# Mutating an antibody Fv against a Like-Sm protein

The target is the core of a Like-Sm ribonucleoprotein from Vulcanisaeta, and the binder is an antibody Fv.

Target sequence: MERPQQPMKTLQKLVGKHVTIRLKNNKVLRGVLVNYDDCMNLIIDEGEELDQKGENVVVKYGRLVIRGTQVLYITSEETMG

Starting design: VH: QVQLQESGPGLVKPSETLSLTCTVSGFSISSGQWHWVRQAPGKGLEWLGVINSGGVPHYNTPFTSRLTISVDTSKNQFSLKLSSVTAADTAVYYCARMESLSLGHWGQGTLVTVSS VL: EIVLTQSPDFQSVTPKEKVTITCRASQSVFEYLHWYQQKPDQSPKLLIKHASTLQSGIPSRFSGSGSGTDFTLTINSLEAEDAATYYCQQGVNIRPTFGQGTKLEIK

Predicted complex (target, then binder):
């Protein structure tokens, strides 16, 4: 599915914000979105892995890169309420 | 083939505003990240700022009070204005496009001299 | 801010010899370290992106390696046309930074 400019403009608005990322392998990550590249790879600060319910931190990573091919979806604190 | 070309006056008087335009061809300016970089004679590369496709600029800290970067999507151009220039602003000014966090396309550069 | 420190600042080299230039980052930039060549009176030209990916049209004598904080640009048989200043650049943060440059001259 191709949407003109919207994926990049959506990520652009998330830069500097706390985000939650669900991976295709069902892992749930959160952190601060620092930057992203044209392949939708995400650079995350203060990265943490949560359990599948999103309730408890199971791993603390610090700064990491999440490969775009691994991302199922990304949400922000604003959209999660 | 993405091409970038800087244009603007080559001589600017002290205290005035340096104004440059980068014309982009072969690619739509409505996507991507568009940078200004300068190089004083005999010196290294100095990043000035970027404007993304959403029109949001980010400036290098020393320039935040003097620098404005803007985009004109109808002309496929982006521009730089640097106010209150001094001789220290004499440099070759480059525009460049960033892709995958690298600057793969550069203009040829334009020398701007700040002199009375 | 991520500071990039290149070594050496200047090197005079004999044609056909191997040249190694290093770039050290003050914190991890992962693979997002890029190398540029700038000849006199020309704009910078991207040689290698993402540490090791050689760009189209760049001679195979150029190679890059490294990840994280320590990166190397190698020229495996220097030619006269390689006399230039070389810069590394990171784009991990929104504000990219450049190394201070390494000037290569031919003996």
């Amino acid at each position: 599915m191709e949407r003109p400019q919207q994926p990049m403009k959506t990520l652009q608005k998330l830069v500097g914000k706390h985000v939650t990322i669900r991976l295709k392998n069902n892992k749930v990550l959160r952190g601060v979105l620092v930057n992203y590249d044209d392949c939708m790879n995400l650079i995350i600060d203060e990265g943490e892995e949560l359990d599948q319910k999103g309730e408890n931190v199971v791993v603390k990573y610090g700064r990491l890169v999440i490969r775009g091919t691994q991302v199922l979806y990304i949400t922000s604190e604003e959209t999660m309420g | 083939q993405v091409q970038l070309q800087e244009s603007g006056p080559g001589l600017v008087k002290p205290s005035e505003t340096l104004s440059l335009t980068c014309t982009v061809s072969g690619f739509s300016i409505s996507s991507g990240q568009w940078h200004w970089v300068r190089q004083a004679p005999g010196k290294g590369l100095e990043w000035l700022g970027v404007i993304n496709s959403g029109g949001v600029p980010h400036y290098n800290t020393p320039f935040t009070s003097r620098l404005t970067i803007s985009v004109d999507t109808s002309k496929n151009q982006f521009s730089l204005k640097l106010s209150s220039v001094t001789a220290a602003d004499t440099a070759v000014y480059y525009c460049a496009r960033m892709e995958s966090l690298s600057l793969g396309h550069w203009g040829q550069g334009t020398l701007v001299t700040v002199s009375s | 801010e991520i500071v990039l420190t290149q070594s050496p600042d200047f090197q005079s080299v004999t044609p056909k010899e191997k040249v190694t230039i290093t770039c050290r980052a003050s914190q991890s930039v992962f693979e997002y370290l890029h190398w540029y060549q700038q000849k006199p009176d020309q704009s910078p030209k991207l040689l290698i992106k993402h540490a090791s990916t050689l760009q189209s049209g760049i001679p195979s004598r150029f190679s890059g390696s490294g990840s994280g904080t320590d990166f190397t640009l190698t020229i495996n048989s220097l030619e006269a046309e390689d006399a230039a200043t070389y810069y590394c650049q990171q784009g991990v943060n929104i504000r990219p930074t450049f190394g201070q440059g390494t000037k290569l001259e031919i003996k």

The target's site spans strand residues Val34 to Asp37, Asn41, Ile43, Leu64 and Val65, helix residues Gln12 and Lys13, and loop residues Val15, Asp38, Arg63 and Arg67.

Binder residues are labelled HC (heavy chain) or LC (light chain), and unlabelled residues belong to the target. Numbering is sequential along each chain. All structures and binding outcomes here are computed predictions, not experimental measurements.

## Step 1

The variant with HC E99K, HC L101V and LC E31Y is predicted to bind far less strongly than the starting design. It cannot be placed reliably on the target, so its contacts are unknown. Removing HC Glu99 should ease repulsion from Asp38, but giving up the LC Glu31 salt bridge to Arg67 and shortening HC Leu101, which rests against Asp37, may outweigh that relief.

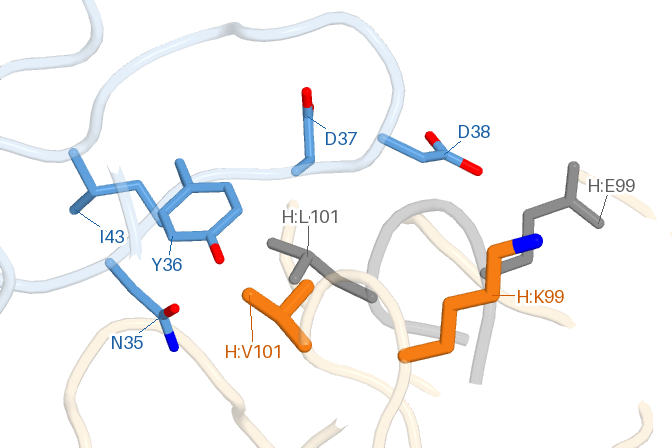
HC L101V and HC E99K near target Asn35 to Asp38 and Ile43, with old side chains gray, new ones orange and target residues blue. Dashes in these pictures mark polar contacts in a single prediction; the text goes by what most predictions agree on, which may be fewer bonds.

## Step 2

HC S100K with HC L101I has a strongly unfavorable predicted effect on binding. In the starting design, HC Ser100 makes a backbone hydrogen bond to Asp38 and HC Leu101 lies against Asp37. Lysine might seem suited to these acids, but no dependable complex emerges to show what either mutation does.

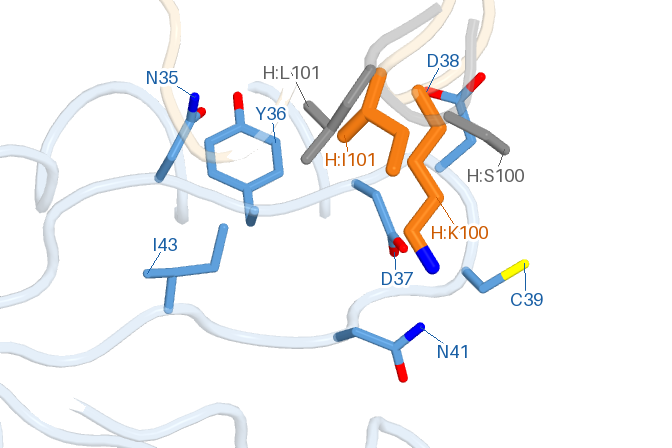
HC S100K and HC L101I, overlaid on the earlier pose, near target Asn35 to Cys39.

## Step 3

In the variant with HC N52Q, HC L101F, HC G104S and LC F30L, predicted binding is stronger than in the starting design. Where leucine meets only Asp37, HC Phe101 covers Asn35, Tyr36, Asp37, Asn41 and Ile43, suggesting that a broad ring suits this strand surface. The longer HC Gln52 trades a hydrogen bond to Gln12 for one to Tyr36 and packs against both. HC Ser104 makes no lasting contact, and LC Leu30 keeps Arg63 and Leu64 but releases Val65.

Elsewhere, HC Gly32 gains a backbone hydrogen bond to Asp38, and HC Gln33 bonds to Asn35 and the Tyr36 backbone. The LC Glu31 salt bridge and the LC Tyr32 bond to Asp37 disappear. All four mutations carry forward, with their separate contributions unresolved.

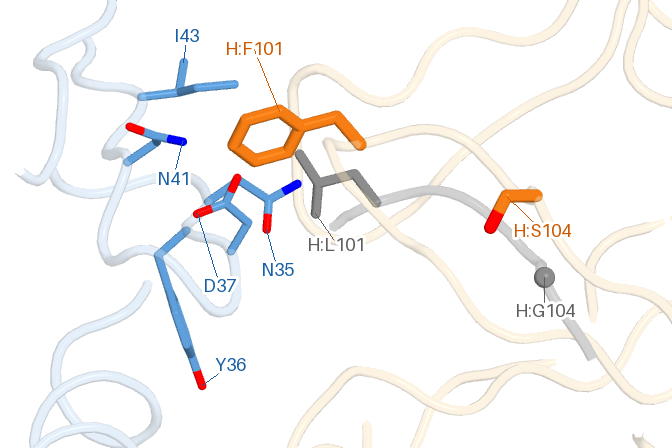
HC L101F and HC G104S, shown with target Asn35, Tyr36, Asp37, Asn41 and Ile43.

## Step 4

If HC V56H with LC L30Y is tested, it is expected to fall far behind the best design so far. Beforehand, HC Val56 sits against Gln12, and LC Leu30 against Arg63 and Leu64. Larger, more polar rings may fit these spots poorly, though there is no trustworthy pose to confirm it.

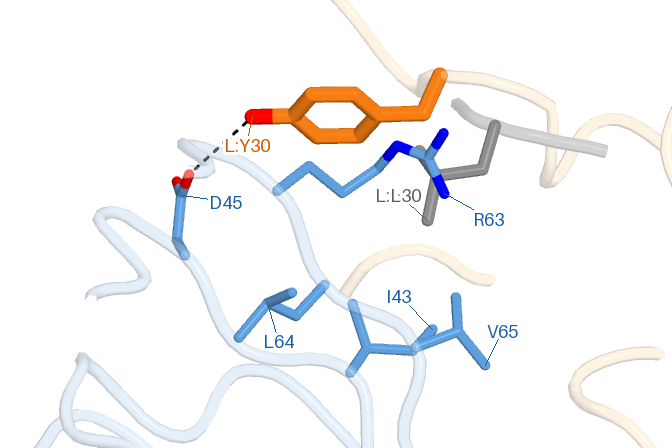
LC L30Y near target Asp45, Arg63, Leu64 and Val65.

## Step 5

With HC G55A and LC L30I, the Fv is modelled to bind less strongly than the best design so far. The added methyl of HC Ala55 meets Gln12, and LC Ile30 retains leucine's partners. However, HC Gln52 leaves Gln12 and HC Gln33 loses its bond to Asn35, so the new packing may come at the expense of neighboring contacts.

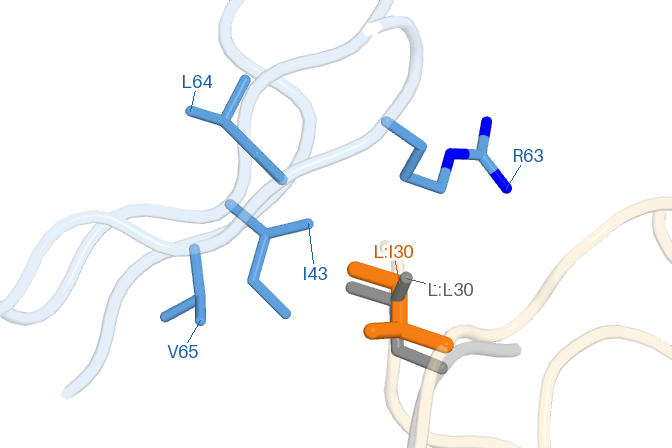
LC L30I near target Ile43, Arg63, Leu64 and Val65.

## Step 6

For HC S31K, HC G32R and LC L30I, the computed effect on binding is favorable. HC Arg32, in CDR-H1, keeps glycine's backbone bond to Asp38 and adds packing and a salt bridge there, while HC Arg97 gives up its own bridge to that acid. HC Lys31 only grazes Asp38, as serine does, and LC Ile30 still meets Arg63 and Leu64. All three mutations carry forward.

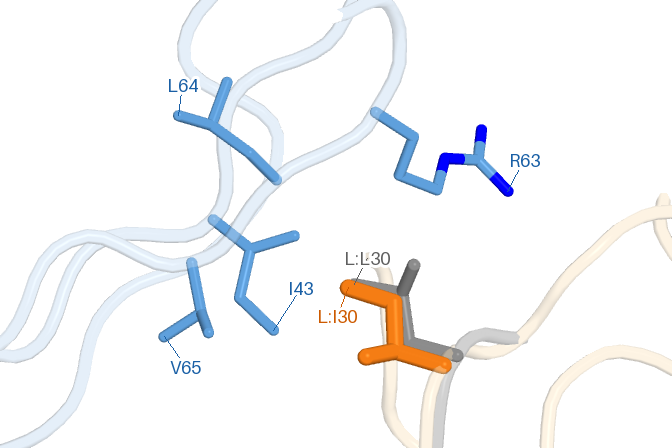
LC L30I beside target Ile43 and Arg63 to Val65.

## Step 7

In the HC V56Y and LC G91Q variant, modelled binding is weaker than in the best design so far. HC Tyr56 still touches Gln12 but lacks valine's backbone hydrogen bond to it. LC Gln91 merely preserves the backbone bond to Asn35, while LC Val92 loses Arg63. The extra bulk appears to disturb contacts without supplying new ones.

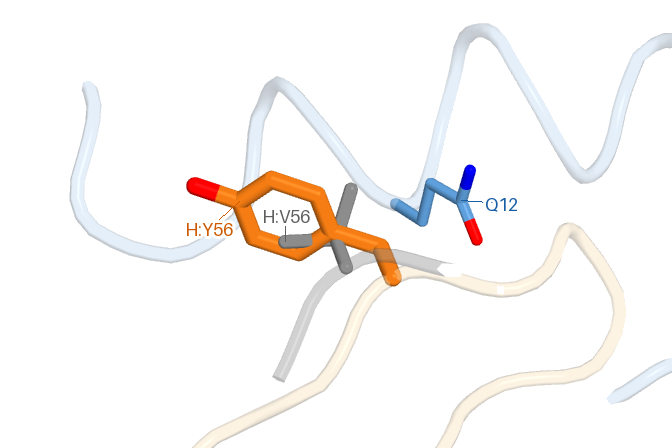
HC V56Y beside target Gln12.

## Step 8

If the reversions HC K31S and LC I30L are tested together, they are expected to come out ahead of the best design so far. The contacts do not explain why: HC Ser31 still skims Asp38, and LC Leu30 has the same partners as isoleucine.

Both reversions carry forward. This design differs from that of step 3 only by HC G32R, which isolates the arginine as a predicted gain, probably through its charge pairing with Asp38.

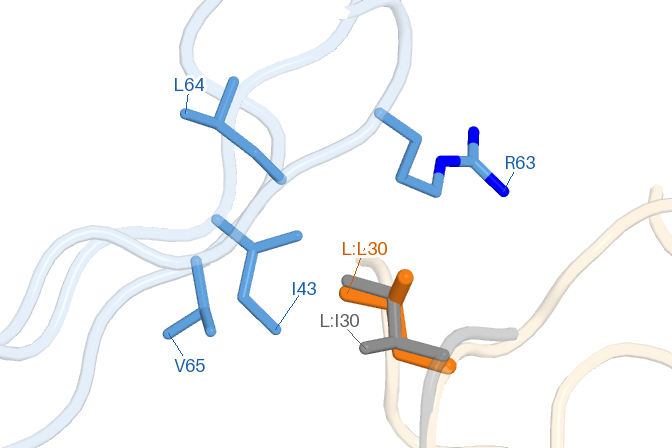
LC I30L near target Ile43, Arg63, Leu64 and Val65.

## Step 9

The variant carrying HC Q52H, LC Y32V and LC N93Y is predicted to bind less strongly than the best design so far. LC Tyr93 adds hydrogen bonds to Asp45 and Arg63. Against that, HC His52 loses Tyr36, the smaller LC Val32 loses Val65, LC Val92 leaves Ile43, and HC Gly54 no longer bonds to Gln12. The new polar contacts apparently cannot repay these losses.

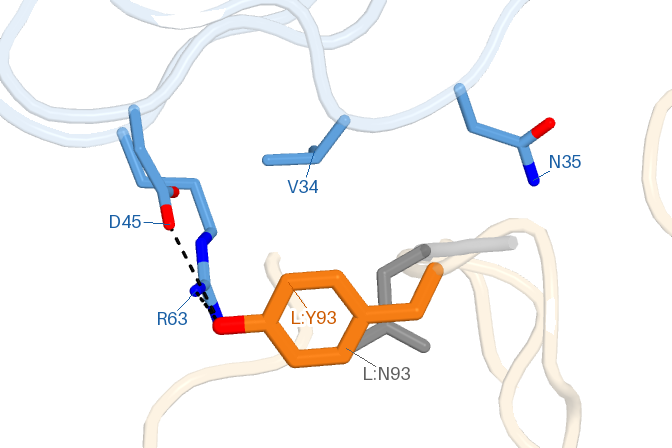
LC N93Y near target Val34, Asn35, Asp45 and Arg63.

## Step 10

Together, HC S31E, HC G54E, HC G55Y and HC F101H are computed to be highly unfavorable for binding. No reliable binding arrangement is found. Plausible costs include placing an acid near Asp38, replacing the CDR-H2 glycines that make backbone bonds to Gln12, and exchanging HC Phe101 for a smaller, more polar ring.

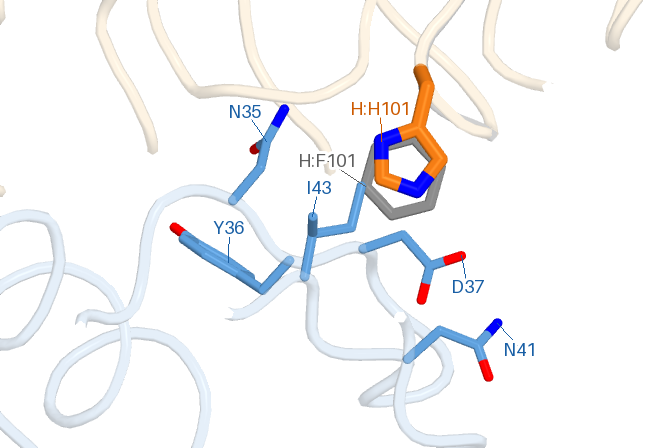
HC F101H, overlaid on the earlier pose, near target Asn35, Tyr36, Asp37 and Ile43.

## Step 11

With HC S30G, HC Q33L, HC S53R and HC F101Y, predicted binding is much weaker than in the best design so far. The variant's position on the target is uncertain. Leucine cannot reproduce the side-chain hydrogen bonds from HC Gln33 to Asn35 and Tyr36, and the surface under HC Phe101 may have no room for a hydroxyl.

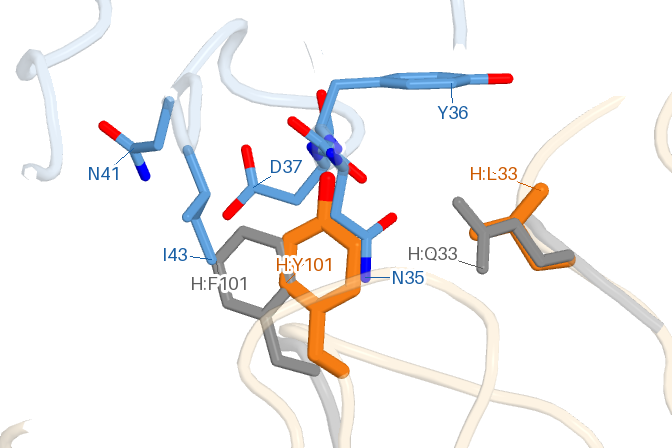
HC F101Y and HC Q33L, overlaid on the earlier pose, near target Asn35, Tyr36 and Asp37.

## Step 12

A test of HC S31D, HC R32L, LC Y32F and LC G91N is expected to put the variant behind the best design so far. HC Leu32 touches Asp38 without arginine's salt bridge or backbone bond, a likely cost, and HC Asp31 only brushes Met8. LC Phe32 keeps Ile43 and Val65, so that packing needs no hydroxyl. LC Asn91 adds a hydrogen bond to Asn35, but LC Asn93 loses its hold on Val34 and Asn35.

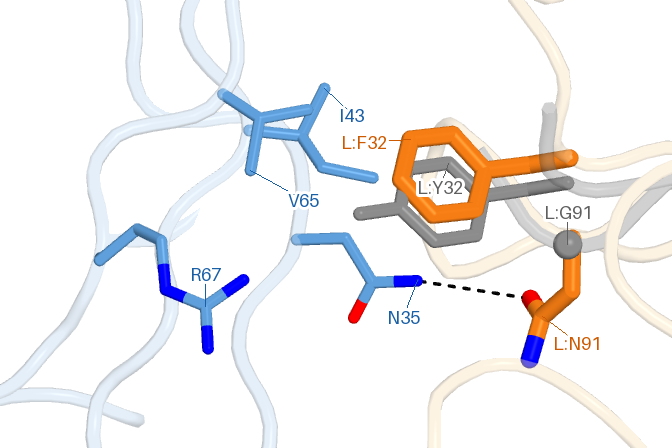
LC Y32F and LC G91N near target Asn35, Ile43, Val65 and Arg67.

## Step 13

The HC R32N and LC I94Q variant is modelled to bind less strongly than the best design so far. Short, neutral HC Asn32 hardly reaches Asp38. LC Gln94 gains hydrogen bonds to Gln12 and Asn35 but loses isoleucine's backbone pairing with Val34. HC Gln33 and HC Gln52 also lose their bonds to Tyr36, so the cost may extend beyond the missing salt bridge.

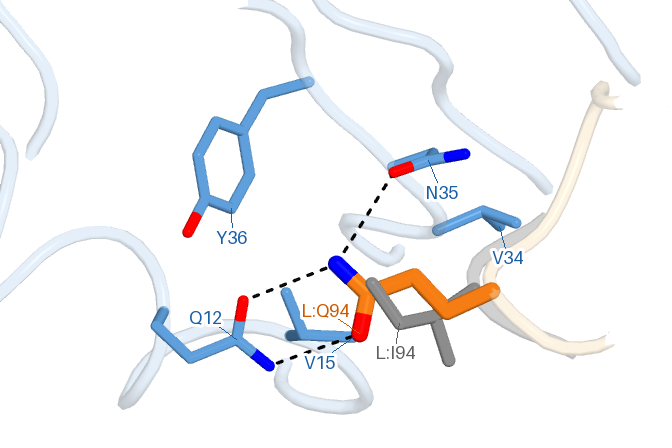
LC I94Q near target Gln12, Val15, Val34 and Asn35.

## Step 14

The predicted effect of HC G54Y, HC S100H, LC G91T and LC N93M is unfavorable for binding. HC Tyr54 reaches Met8 and Lys9 but gives up the backbone bond to Gln12, while the other mutated positions keep their contacts. Although HC His58 gains a bond to Gln12, HC Arg32 stops packing against Asp38, HC Gln33 loses Asn35 and HC Gln52 loses Gln12. This suggests the heavy-chain loops sit less snugly.

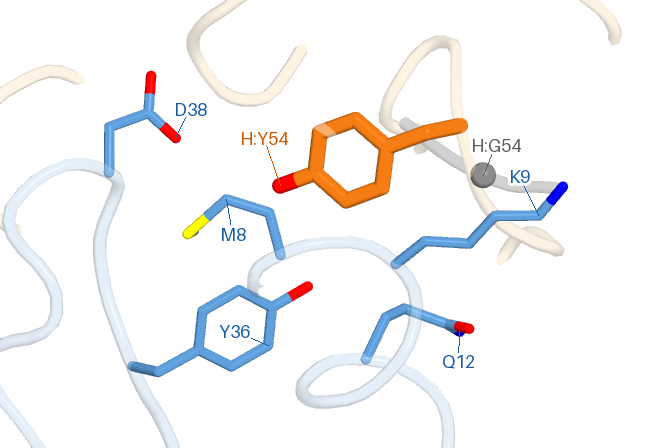
HC G54Y near target Met8, Lys9 and Gln12.

## Step 15

In the variant with HC Q33Y, HC F101Y, LC S28D and LC Y32V, computed binding is far weaker than in the best design so far. Without a credible complex, only the earlier contacts offer clues. The mutations replace the amide that bonds to Asn35 and Tyr36, enlarge the ring lying on that strand, alter a backbone partner of Arg63, and shrink the side chain covering Ile43 and Val65.

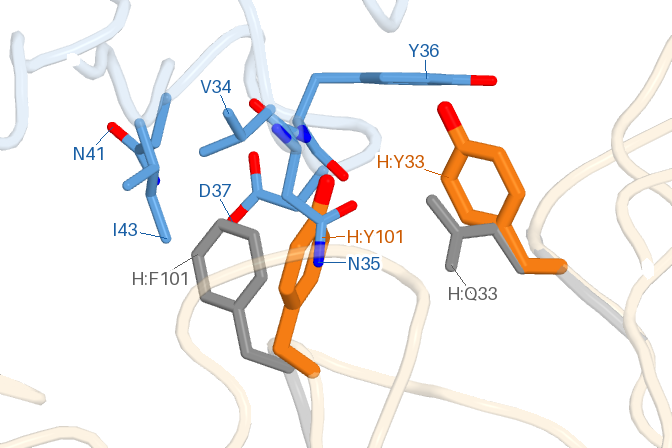
HC F101Y and HC Q33Y, overlaid on the earlier pose, near target Val34 to Asp37.

## Step 16

If HC V56L with LC L30N is tested, it is expected to trail the best design so far by a wide margin. HC Leu56 loses valine's packing and backbone bond at Gln12. LC Asn30 exchanges packing against Arg63 and Leu64 for a hydrogen bond to Arg63, while LC Gln27 loses its own bond there. Nonpolar contact thus seems to be surrendered for little return.

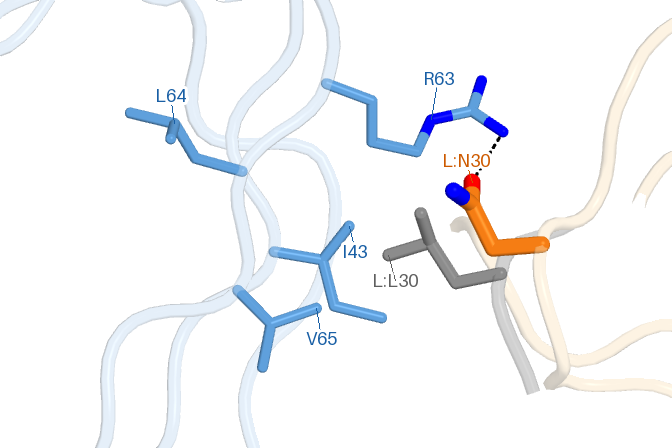
LC L30N near target Ile43, Arg63, Leu64 and Val65.

## Step 17

With HC Q33L, HC G55A and LC I94L, the Fv is predicted to bind much less strongly than the best design so far. HC Leu33 loses the hydrogen bonds to Asn35 and Tyr36. HC Ala55 touches Gln12 without glycine's backbone bond, and HC Gln52, HC Gly54 and HC Val56 also lose contacts there. LC Leu94 spreads onto Asn35 and Tyr36 but no longer pairs with the Val34 backbone. Added packing appears a poor substitute for these hydrogen bonds.

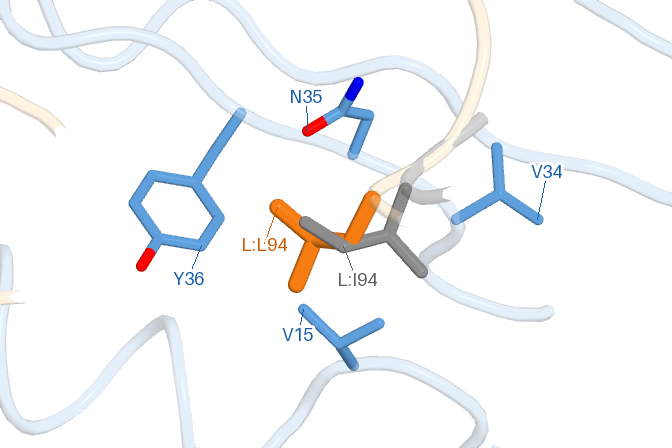
LC I94L near target Val15, Val34, Asn35 and Tyr36.

## Step 18

HC G54N with LC L30F has an unfavorable modelled effect on binding. LC Phe30 regains Val65, HC Asn54 adds packing against Gln12, and HC Ser53 bonds to it. Yet HC Gly55 and HC Val56 lose their backbone bonds to Gln12. At Asp38, a backbone bond from HC Ser100 replaces that from HC Arg32, and HC Glu99 comes close, probably restoring the starting design's charge repulsion.

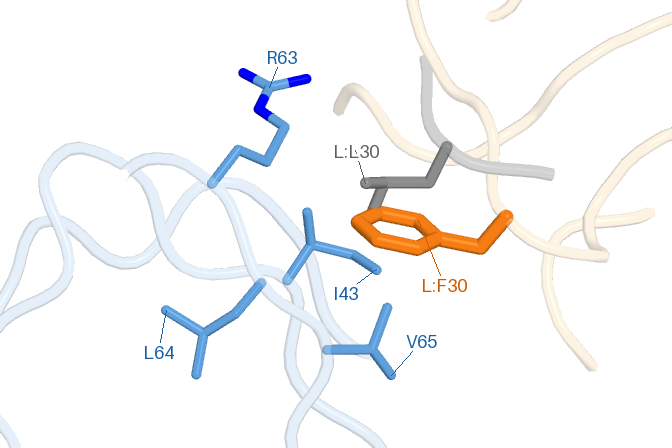
LC L30F near target Ile43, Arg63, Leu64 and Val65.

## What the target wants from a binder

The best design overall comes from step 8. It carries HC G32R, HC N52Q, HC L101F, HC G104S and LC F30L, has a confidently modelled interface, and is predicted to bind far better than the start.

Final design: VH: QVQLQESGPGLVKPSETLSLTCTVSGFSISSRQWHWVRQAPGKGLEWLGVIQSGGVPHYNTPFTSRLTISVDTSKNQFSLKLSSVTAADTAVYYCARMESFSLSHWGQGTLVTVSS VL: EIVLTQSPDFQSVTPKEKVTITCRASQSVLEYLHWYQQKPDQSPKLLIKHASTLQSGIPSRFSGSGSGTDFTLTINSLEAEDAATYYCQQGVNIRPTFGQGTKLEIK

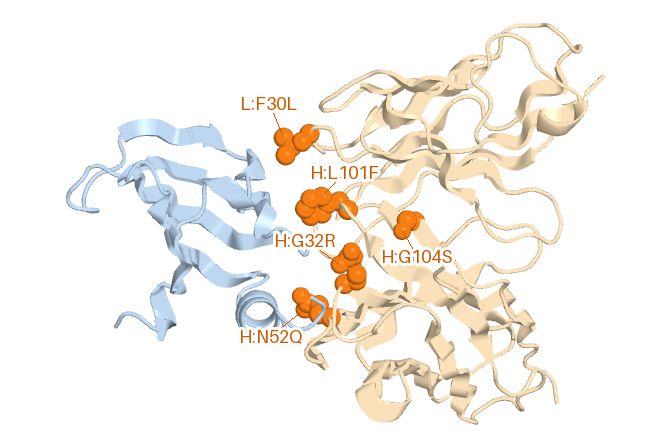
The whole final complex, with the target pale blue, the binder pale orange and side chains that differ from the start as orange spheres.

The predictions favor a long, positive side chain facing Asp38, and HC Arg32 is the only gain isolated by comparison. The other preferences are inferred from grouped mutations. Along Asn35 to Asp37, the models favor the nonpolar ring of HC Phe101, with hydrogen-bonding amides at HC Gln33 and HC Gln52. At Gln12, they favor a compact loop of HC Gly54, HC Gly55 and HC Val56 that keeps its backbone bonds.

On the light chain, the favored design sets LC Leu30 against Arg63 and Leu64, with LC Gln27 and LC Ser28 bonding to Arg63 and aromatic LC Tyr32 over Ile43 and Val65. LC Gly91 to LC Ile94 supply backbone bonds to Val34 and Asn35, along with nonpolar contact at Val15 and Ile43.

The predictions argue against enlarging HC positions 54 to 56, removing the charge of HC Arg32 or the amide of HC Gln33, and making HC Phe101 or LC Leu30 more polar. Several variants gain local contacts yet fall behind, so each new contact needs weighing against what the neighboring loops lose.